The target was the Mycoplasma ATP synthase epsilon chain.

Target sequence: MTEDKNRTHLKIITPEGIFYDQPVSIVTVKTSEGYIGLQKGRVPIVGSIEISPLIIGTKGQDNYMDCAIAGGLLYADKDTVTIITDAVEEKSKIDINRAANEKLKAEKALKAQKDAAEILKLKFSLQKAINRINVGNR

Starting nanobody (numbered sequentially along the chain, like the target): DVQLQASGGGSVQAGGSLRLSCVASQNISTFVGMGWYRQVPGSQRERVALILGGYIYYAGSVEGRFTISRDNAKNSIYLQMNNLKPEDSAVYYCRAYHNGQYWGQGTQVTVSS

Here is the predicted structure of the unmutated complex.
């Protein structure tokens, strides 16, 4: 009720649809310049999000979510936060065993790969898998 | 369910200009953002220009030479590309962010020395 007046509106868009579209107290994301917290009243910012944890809300609150995000675009202003990403997953929905298998697969493929474009794809897959394991184990 | 139609590509000599157009199948006034990406064979698509909320972004390699614009009445965005260089040669794709993420078909831009 009163907390809705002090919230920023978070929208997270994936290729398949909207992952999140609600007011929140804070969003914590990793950018190229480190972790930042996005709250109501923010000076406008645009940037890229790293493959990293994504924290919605504050630990101990009902709306808290700990997510793995596979990078993306960030736009925020005084009232809104918009995140555009290829993939995002809430901690409890992460299949840690599959993420561990994807990590191993990427590591093995990197040892044999010499093509620069394929190496970049494999490094992305590896970073994504490591992040999902890290978030899923928290 | 959002369809995007890109056009305006072609061949031009270095130093020349081209204007790309992208028409959306829906009213773009409610879109979260729209922009242009480009891709050289063997590379990932890179963001060239973006309108996201009230913000306009340009890649450093095109800043000062390219201008993105939006015409809500025509459900269109444009990319004015001036002082073109051979390294600008690529397939250019229109993209939209709305209730999902959407791509248009590419339009080829070729800049000769």
């Amino acid at each position: 009720m009163t907390e809705d007046k002090n919230r920023t509106h978070l929208k997270i868009i994936t290729p398949e649809g909207i992952f999140y579209d609600q007011p929140v107290s804070i969003v914590t994301v990793k950018t190229s310049e480190g972790y930042i917290g996005l709250q109501k009243g923010r000076v406008p910012i645009v940037g890229s999000i790293e493959i990293s944890p994504l924290i919605i809300g504050t630990k101990g609150q009902d709306n808290y979510m700990d997510c793995a995000i596979a990078g993306g675009l960030l736009y925020a202003d005084k009232d809104t936060v918009t995140i555009i990403t290829d993939a995002v997953e809430e901690k409890s929905k992460i299949d840690i065993n599959r993420a561990a298998n994807e990590k191993l697969k990427a590591e093995k493929a990197l040892k044999a790969q010499k093509d620069a474009a394929e190496i970049l794809k494999l490094k992305f897959s590896l970073q994504k898998a490591i992040n999902r394991i890290n978030v899923g184990n928290r | 369910d959002v369809q995007l139609q890109a056009s305006g590509g072609g061949s031009v000599q270095a130093g020349g200009s081209l204007r790309l157009s992208c028409v959306a199948s829906q009213n773009i006034s409610t879109f979260v953002g729209m922009g242009w990406y480009r891709q050289v064979p063997g590379s990932q698509r890179e963001r060239v220009a973006l309108i996201l909320g009230g913000y306009i972004y340009y890649a450093g390699s095109v800043e000062g030479r390219f201008t993105i614009s939006r015409d809500n009445a025509k459900n269109s965005i444009y990319l004015q590309m001036n002082n073109l260089k051979p390294e600008d040669s690529a397939v250019y794709y229109c993209r939209a962010y709305h209730n999902g993420q959407y791509w248009g078909q590419g339009t080829q831009v070729t800049v000769s020395s």

All structures here were modeled, so every effect on binding is a prediction, not a measurement.

## Variant 1: Y97N

The starting nanobody served as the first reference. Y97N changed a CDR3 tyrosine that rested against the target's I84. Predicted affinity fell sharply, and the variant could not be placed reliably on the target. Asparagine is small and polar, so it probably could not replace the ring's cover over a hydrophobic strand residue.

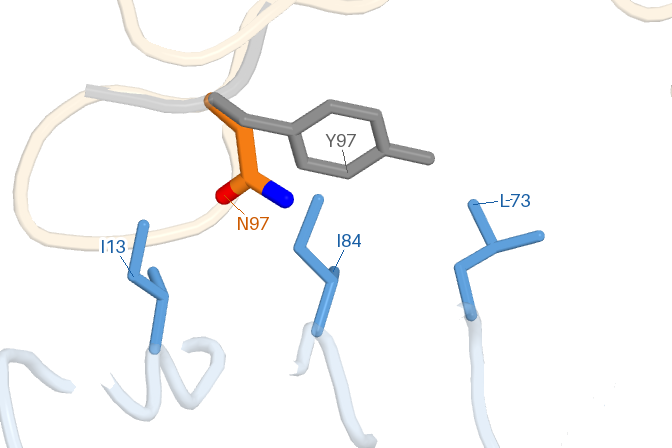
Y97N overlaid on the reference pose near target I13, L73 and I84, with the old side chain gray, the new one orange and target residues blue. Only one of the repeated predictions is pictured each time, with dashes for its possible hydrogen bonds; the discussion ignores those that don't recur across predictions.

## Variant 2: Q101Y

In CDR3, Q101 hydrogen-bonded to the target backbone at I13 and T85 and lay against T14, P15 and I84. Its replacement, Q101Y, underperformed in silico. The tyrosine kept those interactions and added packing with target I13, so the contacts did not explain the loss.

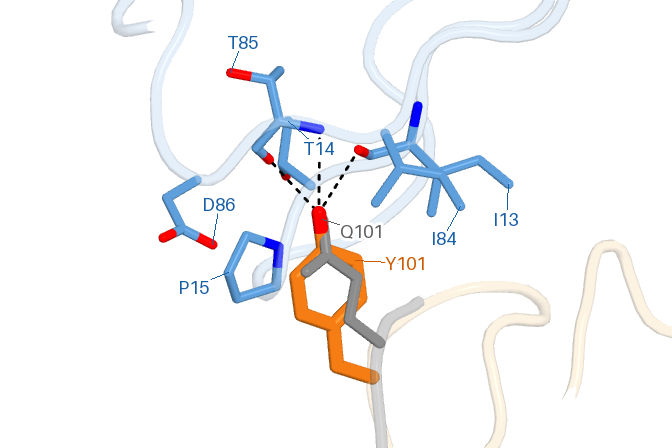
Q101Y with target I13, T14, P15, I84 and T85.

## Variant 3: L50D, L52F, Y97H

Two CDR2 leucines changed together with the CDR3 tyrosine. L50 had grazed the target's L73, L52 had leaned on its Y75, and Y97 had covered its I84. Predicted affinity was far lower, with no dependable binding mode. Aspartate and histidine would bring polar groups to a greasy surface, and phenylalanine might crowd it, but their effects could not be separated.

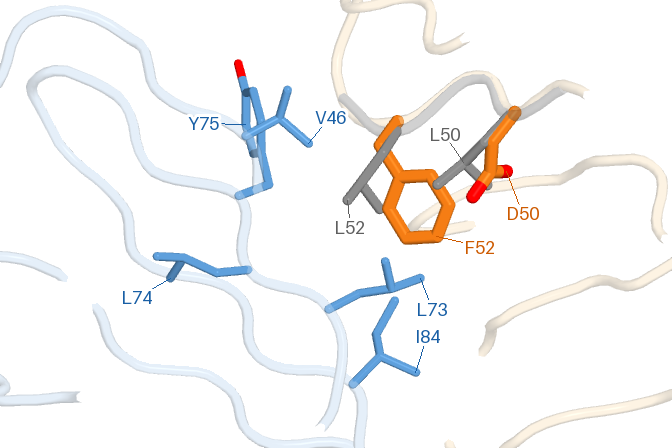
L52F and L50D overlaid on the reference pose near target V46, L73, Y75 and I84.

## Variant 4: Y55R

Y55R put arginine in place of a CDR2 tyrosine that contacted the target's V46 and Y75. This variant underperformed badly in silico, and its position on the target was uncertain. A flexible, charged side chain was probably a poor partner for this largely nonpolar patch.

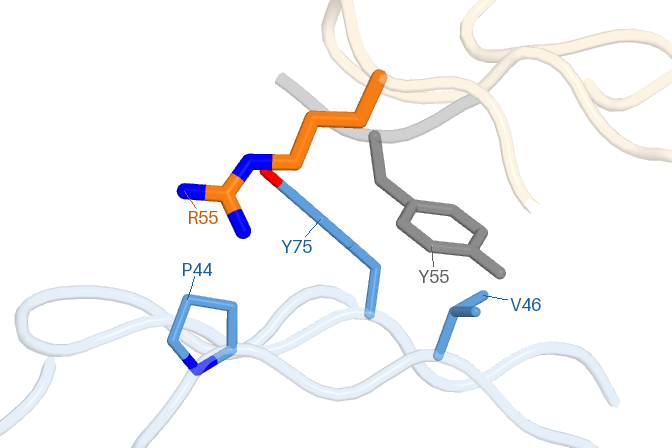
Y55R with target P44, V46 and Y75.

## Variant 5: G53K

G53K added a side chain in CDR2, where glycine had only brushed the target's Y75. Predicted affinity rose, and the variant became the reference. K53 now packed against that tyrosine. Lysine's methylene groups can lie along an aromatic ring while its charged tip stays in water, which may explain the gain.

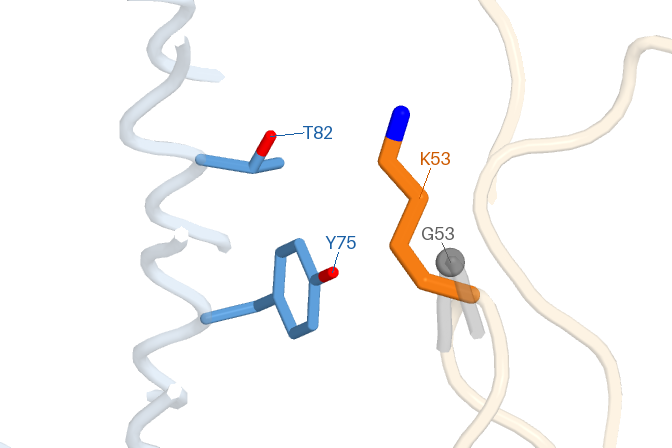
G53K with target Y75 and T82.

## Variant 6: L50F, Y97F, N99I

All three mutations increased hydrophobicity. In the reference, L50 just reached the target's L73, Y97 contacted its L73 and I84, and N99 of CDR3 skimmed its I13, G17 and I18. Predicted affinity dropped steeply.

F50 packed against target L73, while F97 kept only I84, and I99 remained peripheral. Elsewhere, the binder's R47 hydrogen-bonded to target S48, its L52 reached target I84, and its R95 formed a salt bridge with target D86. F50 may have displaced F97 from the leucine, but the contacts gave no clear reason for so large a loss.

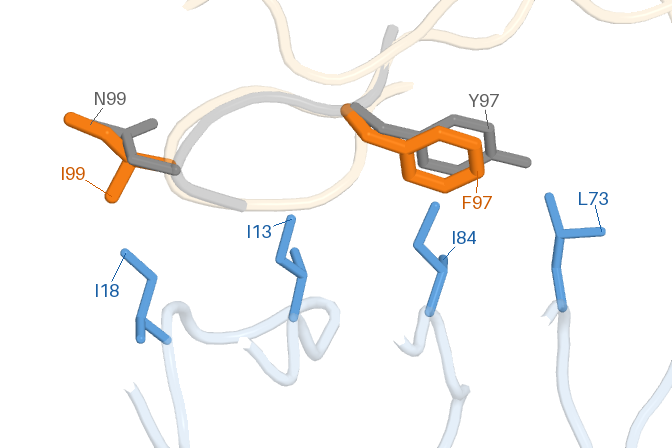
Y97F and N99I with target I13, I18, L73 and I84.

## Variant 7: K53I, Y55L, R95F

K53 had rested on the target's Y75, Y55 had spanned its P44, V46 and Y75, and R95 of CDR3 had made slight contact with its D86. With all three replaced, the variant greatly underperformed the reference in silico and settled into no reliable orientation. Losing the positive charge near the target's aspartate could have hurt, as could reshaping CDR2.

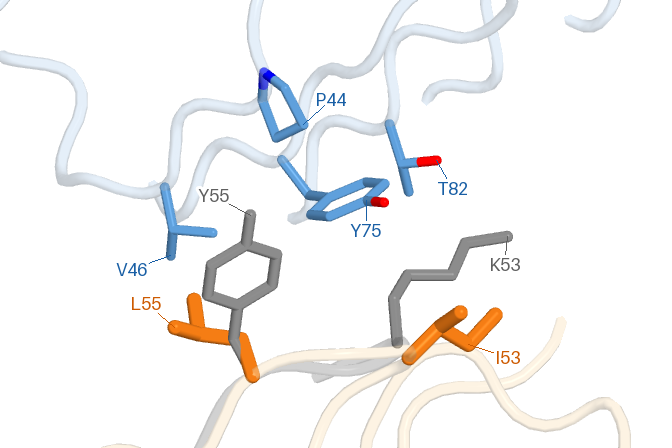
Y55L and K53I overlaid on the reference pose near target P44, V46, Y75 and T82.

## Variant 8: L52Y, G100M, Q101W

Each mutation added bulk. L52 had touched the target's Y75, and G100 of CDR3 had lightly met its I13, T14, P15 and G17. Q101 had supplied the hydrogen bonds to the target backbone at I13 and T85, along with nearby packing. Predicted affinity was much lower, and modeling yielded no convincing complex. Methionine and tryptophan may not have fitted where CDR3 ran close to the target's P15 loop, although L52Y could also have contributed.

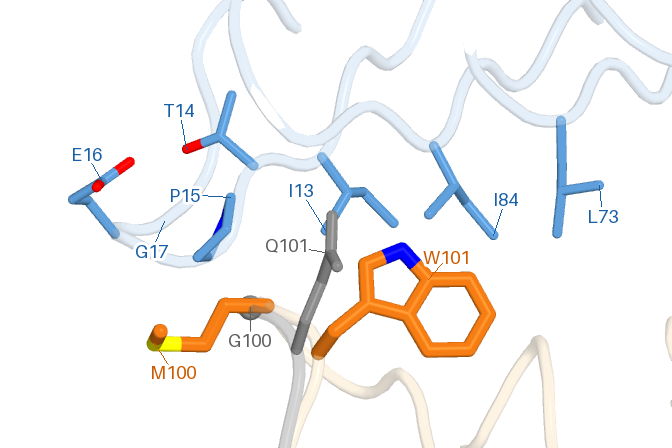
Q101W and G100M overlaid on the reference pose near target I13, T14, P15, G17 and I84.

## Variant 9: N99D

N99D placed a negative charge at a position that had only glancing contact with the target's I13, G17 and I18. Predicted affinity was essentially unchanged, and the reference was kept. D99 still skimmed target G17 and I18. At the rim of the interface, the carboxylate could presumably stay solvated.

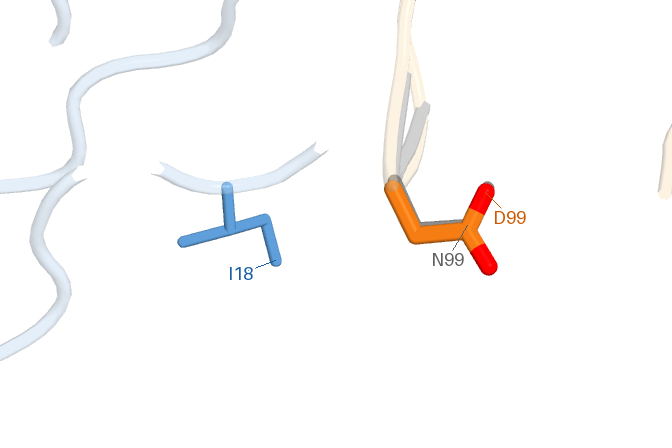
N99D with target I18.

## Variant 10: Y55V, Y97F, N99D

Here N99D, at the rim, was combined with mutations of two tyrosines: Y55, which lay over the target's P44, V46 and Y75, and Y97, which lay over its L73 and I84. The combination outperformed the reference in silico, and all three mutations were carried forward.

V55 kept target V46 and Y75 but gave up P44, F97 kept both its partners, and D99 stayed marginal. The binder's R95 also formed a salt bridge with target D86. Since N99D alone had been neutral, the gain probably came from one or both tyrosine replacements, each of which preserved nonpolar packing without a hydroxyl. Y97F and the salt bridge had also appeared in variant 6, so neither guaranteed a benefit.

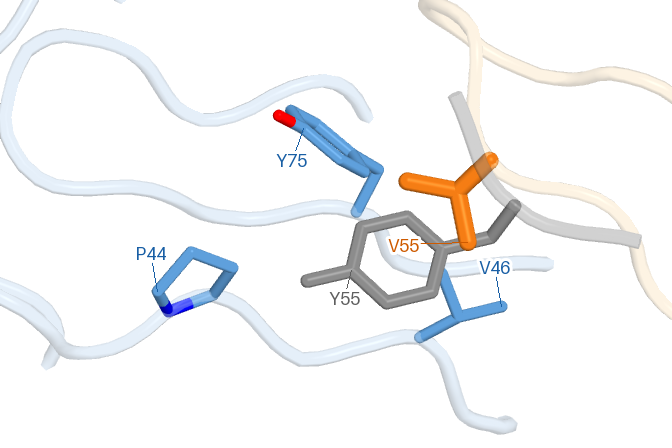
Y55V with target P44, V46 and Y75.

## Variant 11: F97Y, H98I, D99Q

This variant changed consecutive CDR3 residues. F97 had covered the target's L73 and I84, whereas H98 only grazed its I13 and D99 its G17 and I18. A large fall in predicted affinity followed, and no trustworthy placement emerged. Tyrosine at 97 had been compatible with earlier references, so H98I, D99Q or the combination may have disturbed the loop's shape.

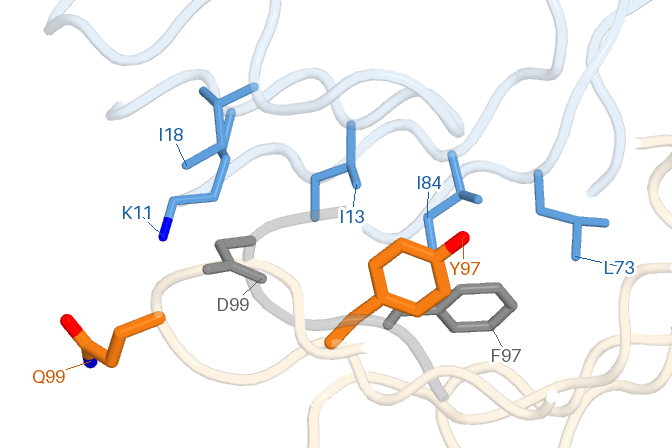
F97Y and D99Q with target K11, I13, I18, L73 and I84.

## Variant 12: K53G, Y57D, F97Y

Two reversions were paired with Y57D in CDR2. K53 had contacted the target's Y75 and F97 its L73 and I84, while Y57 had no consistent partner. Predicted affinity was lower.

The backbone of G53 hydrogen-bonded to target Y75, Y97 kept the phenylalanine's contacts, and D57 stayed clear of the target. The binder's L52 gained target I84, but the salt bridge between binder R95 and target D86 disappeared. Losing the lysine's packing was a plausible cause, given variant 5, though the other mutations could have added to it.

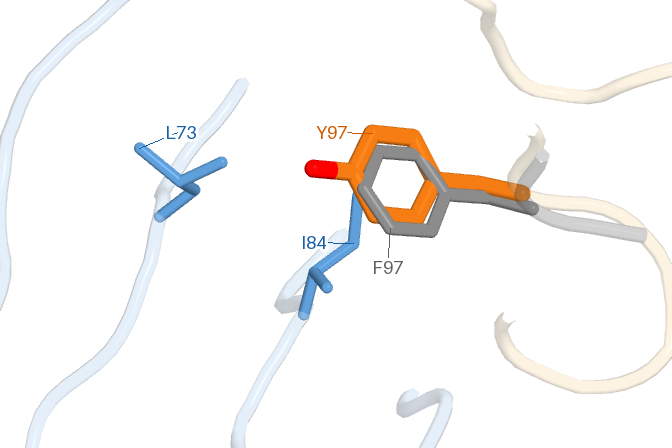
F97Y with target L73 and I84.

## Variant 13: L52F, R95K, F97Q

Before these mutations, L52 sat against the target's Y75, R95 paired with its D86, and F97 lay on its L73 and I84. The variant underperformed by a wide margin in silico, leaving the binding mode unresolved. Like asparagine in variant 1, glutamine probably suited the hydrophobic site at 97 poorly. The larger residue at 52 and the shorter cation at 95 remained possible contributors.

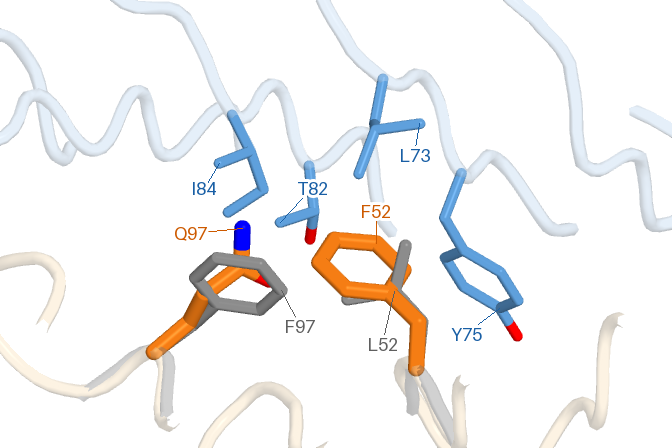
L52F and F97Q overlaid on the reference pose near target L73, Y75, T82 and I84.

## Variant 14: K53G, F97Y, Q101M

The same two reversions, of K53 on the target's Y75 and F97 on its L73 and I84, now accompanied Q101M. Q101 had hydrogen-bonded to the target backbone at I13 and T85. Predicted affinity fell.

M101 nestled against target I13, T14, P15, I84 and T85 but made no hydrogen bonds to them. G53 hardly reached target Y75, and Y97 retained only I84. Again the binder's L52 gained target I84 and its R95 lost the salt bridge. Variant 12 had declined with the same reversions, so the cost of methionine itself was unclear.

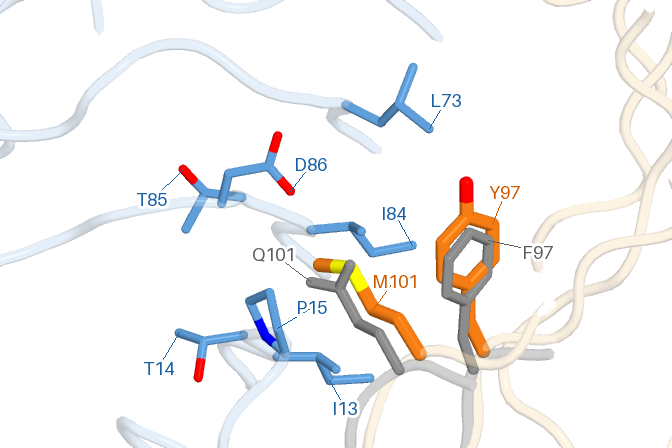
Q101M and F97Y with target I13, T14, P15, L73, I84 and T85.

## Variant 15: L52R, V55A, D99E

L52 and V55 had shared the target's Y75, with V55 also touching its V46, while D99 sat loosely by its G17 and I18. Once they were mutated, predicted affinity was far below that of the reference, and no credible complex was obtained. A charge at 52 and a shortened side chain at 55 may together have stripped away much of CDR2's hydrophobic contact.

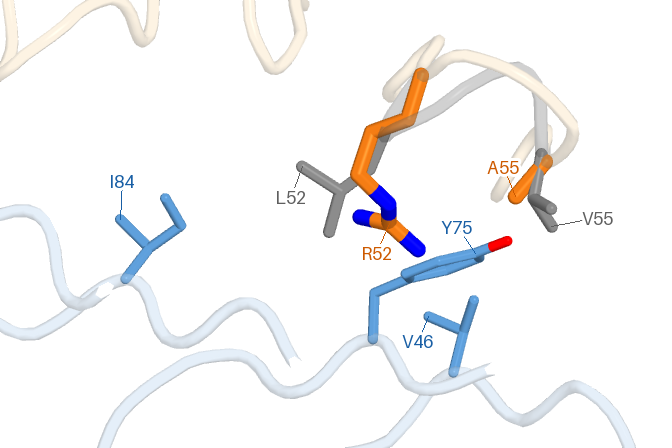
L52R and V55A overlaid on the reference pose near target V46, Y75 and I84.

## Variant 16: Y57L

Y57L replaced the CDR2 tyrosine that had made no lasting contact with the target. The variant outperformed the reference in silico and took its place. L57 packed against the target's V46, while the binder's framework residue R47 lost its contact with target L73. Leucine apparently fitted beside the valine in a way the long, flat tyrosine had not, extending the nonpolar interface.

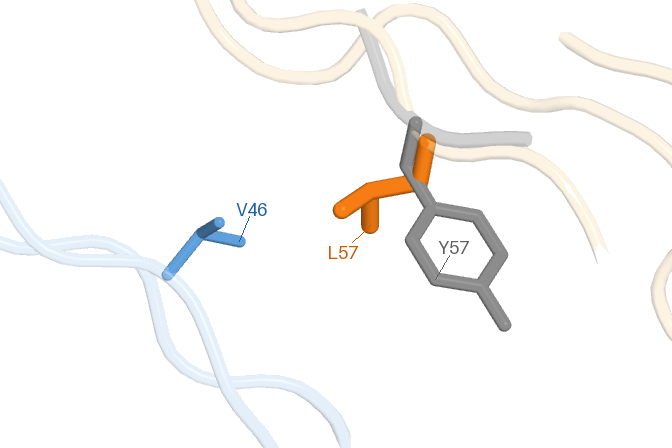
Y57L with target V46.

## Variant 17: K53L, R95N, F97Y

In this reference, K53 lay along the target's Y75, F97 covered its L73 and I84, and R95 only brushed its D86. Mutating all three made predicted affinity much lower and left the docking uncertain. As in variant 7, an aliphatic residue at 53 came with the loss of arginine at 95, so neither change could be blamed alone.

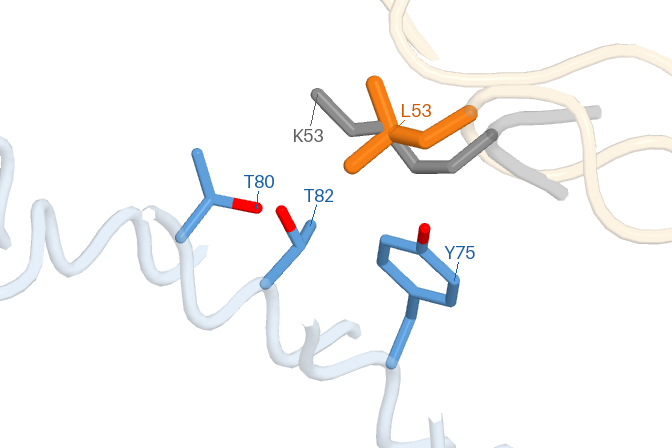
K53L with target Y75, T80 and T82.

## Variant 18: L57I

L57I exchanged the leucine on the target's V46 for its isomer. Predicted affinity stayed about level, and leucine was retained. I57 contacted the same valine, suggesting that a nonpolar side chain of this size mattered more than where it branched.

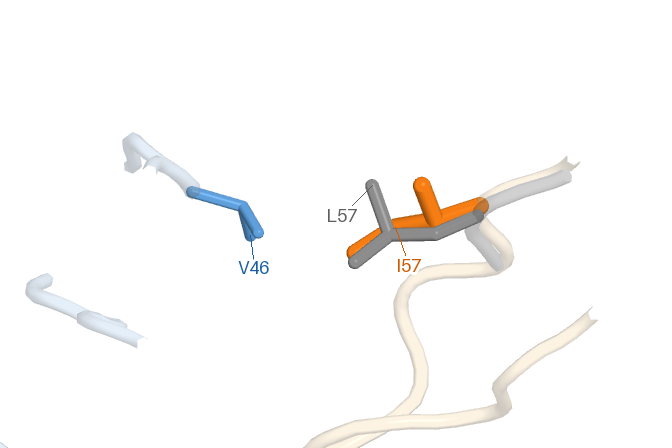
L57I with target V46.

## Final design and the target's preferences

The best design was variant 16, carrying G53K, Y55V, Y57L, Y97F and N99D. Its predicted affinity was far higher than that of the starting nanobody, and its interface was modeled with confidence.

Final sequence: DVQLQASGGGSVQAGGSLRLSCVASQNISTFVGMGWYRQVPGSQRERVALILKGVILYAGSVEGRFTISRDNAKNSIYLQMNNLKPEDSAVYYCRAFHDGQYWGQGTQVTVSS

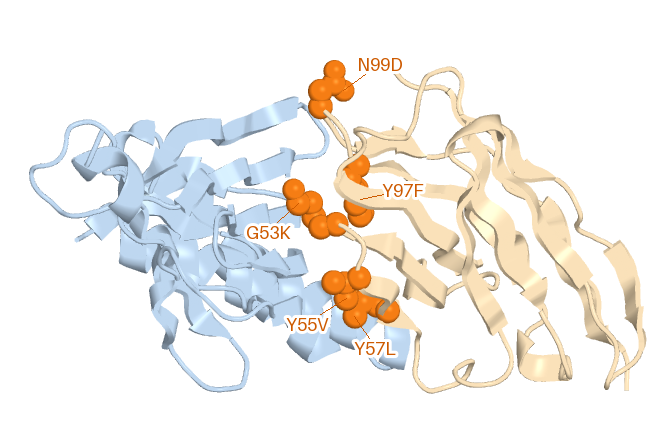
The final complex, with the target pale blue, the binder pale orange and side chains that differ from the start shown as orange spheres.

The predictions favored close, mostly nonpolar packing across the target's strands. In CDR2, that meant L52 and the long side chain of K53 on target Y75, a compact V55 on target V46 and Y75, and leucine or isoleucine at 57 on target V46. CDR1 contributed V32 against target I13, though that position was never varied.

In CDR3, the predictions favored an aromatic ring at 97 over target L73 and I84. The best design had phenylalanine there, but its advantage over tyrosine was never isolated. Glutamine was preferred at 101, where it hydrogen-bonded to the target backbone at I13 and T85 and fitted against T14, P15 and I84. Binder position 99 accepted asparagine or aspartate. R95 appeared worth keeping, although its salt bridge to target D86 came and went.

The clearest binder changes to avoid were asparagine at 97, arginine at 55 and tyrosine at 101, each of which lowered predicted affinity alone. Replacements of L50, L52 or R95 also fared poorly, but only ever in combination with other mutations. Added hydrophobicity or additional contacts did not reliably raise predicted affinity. The single mutations that did raise it, G53K and Y57L, each gave an underused CDR2 position a side chain that fitted against the target.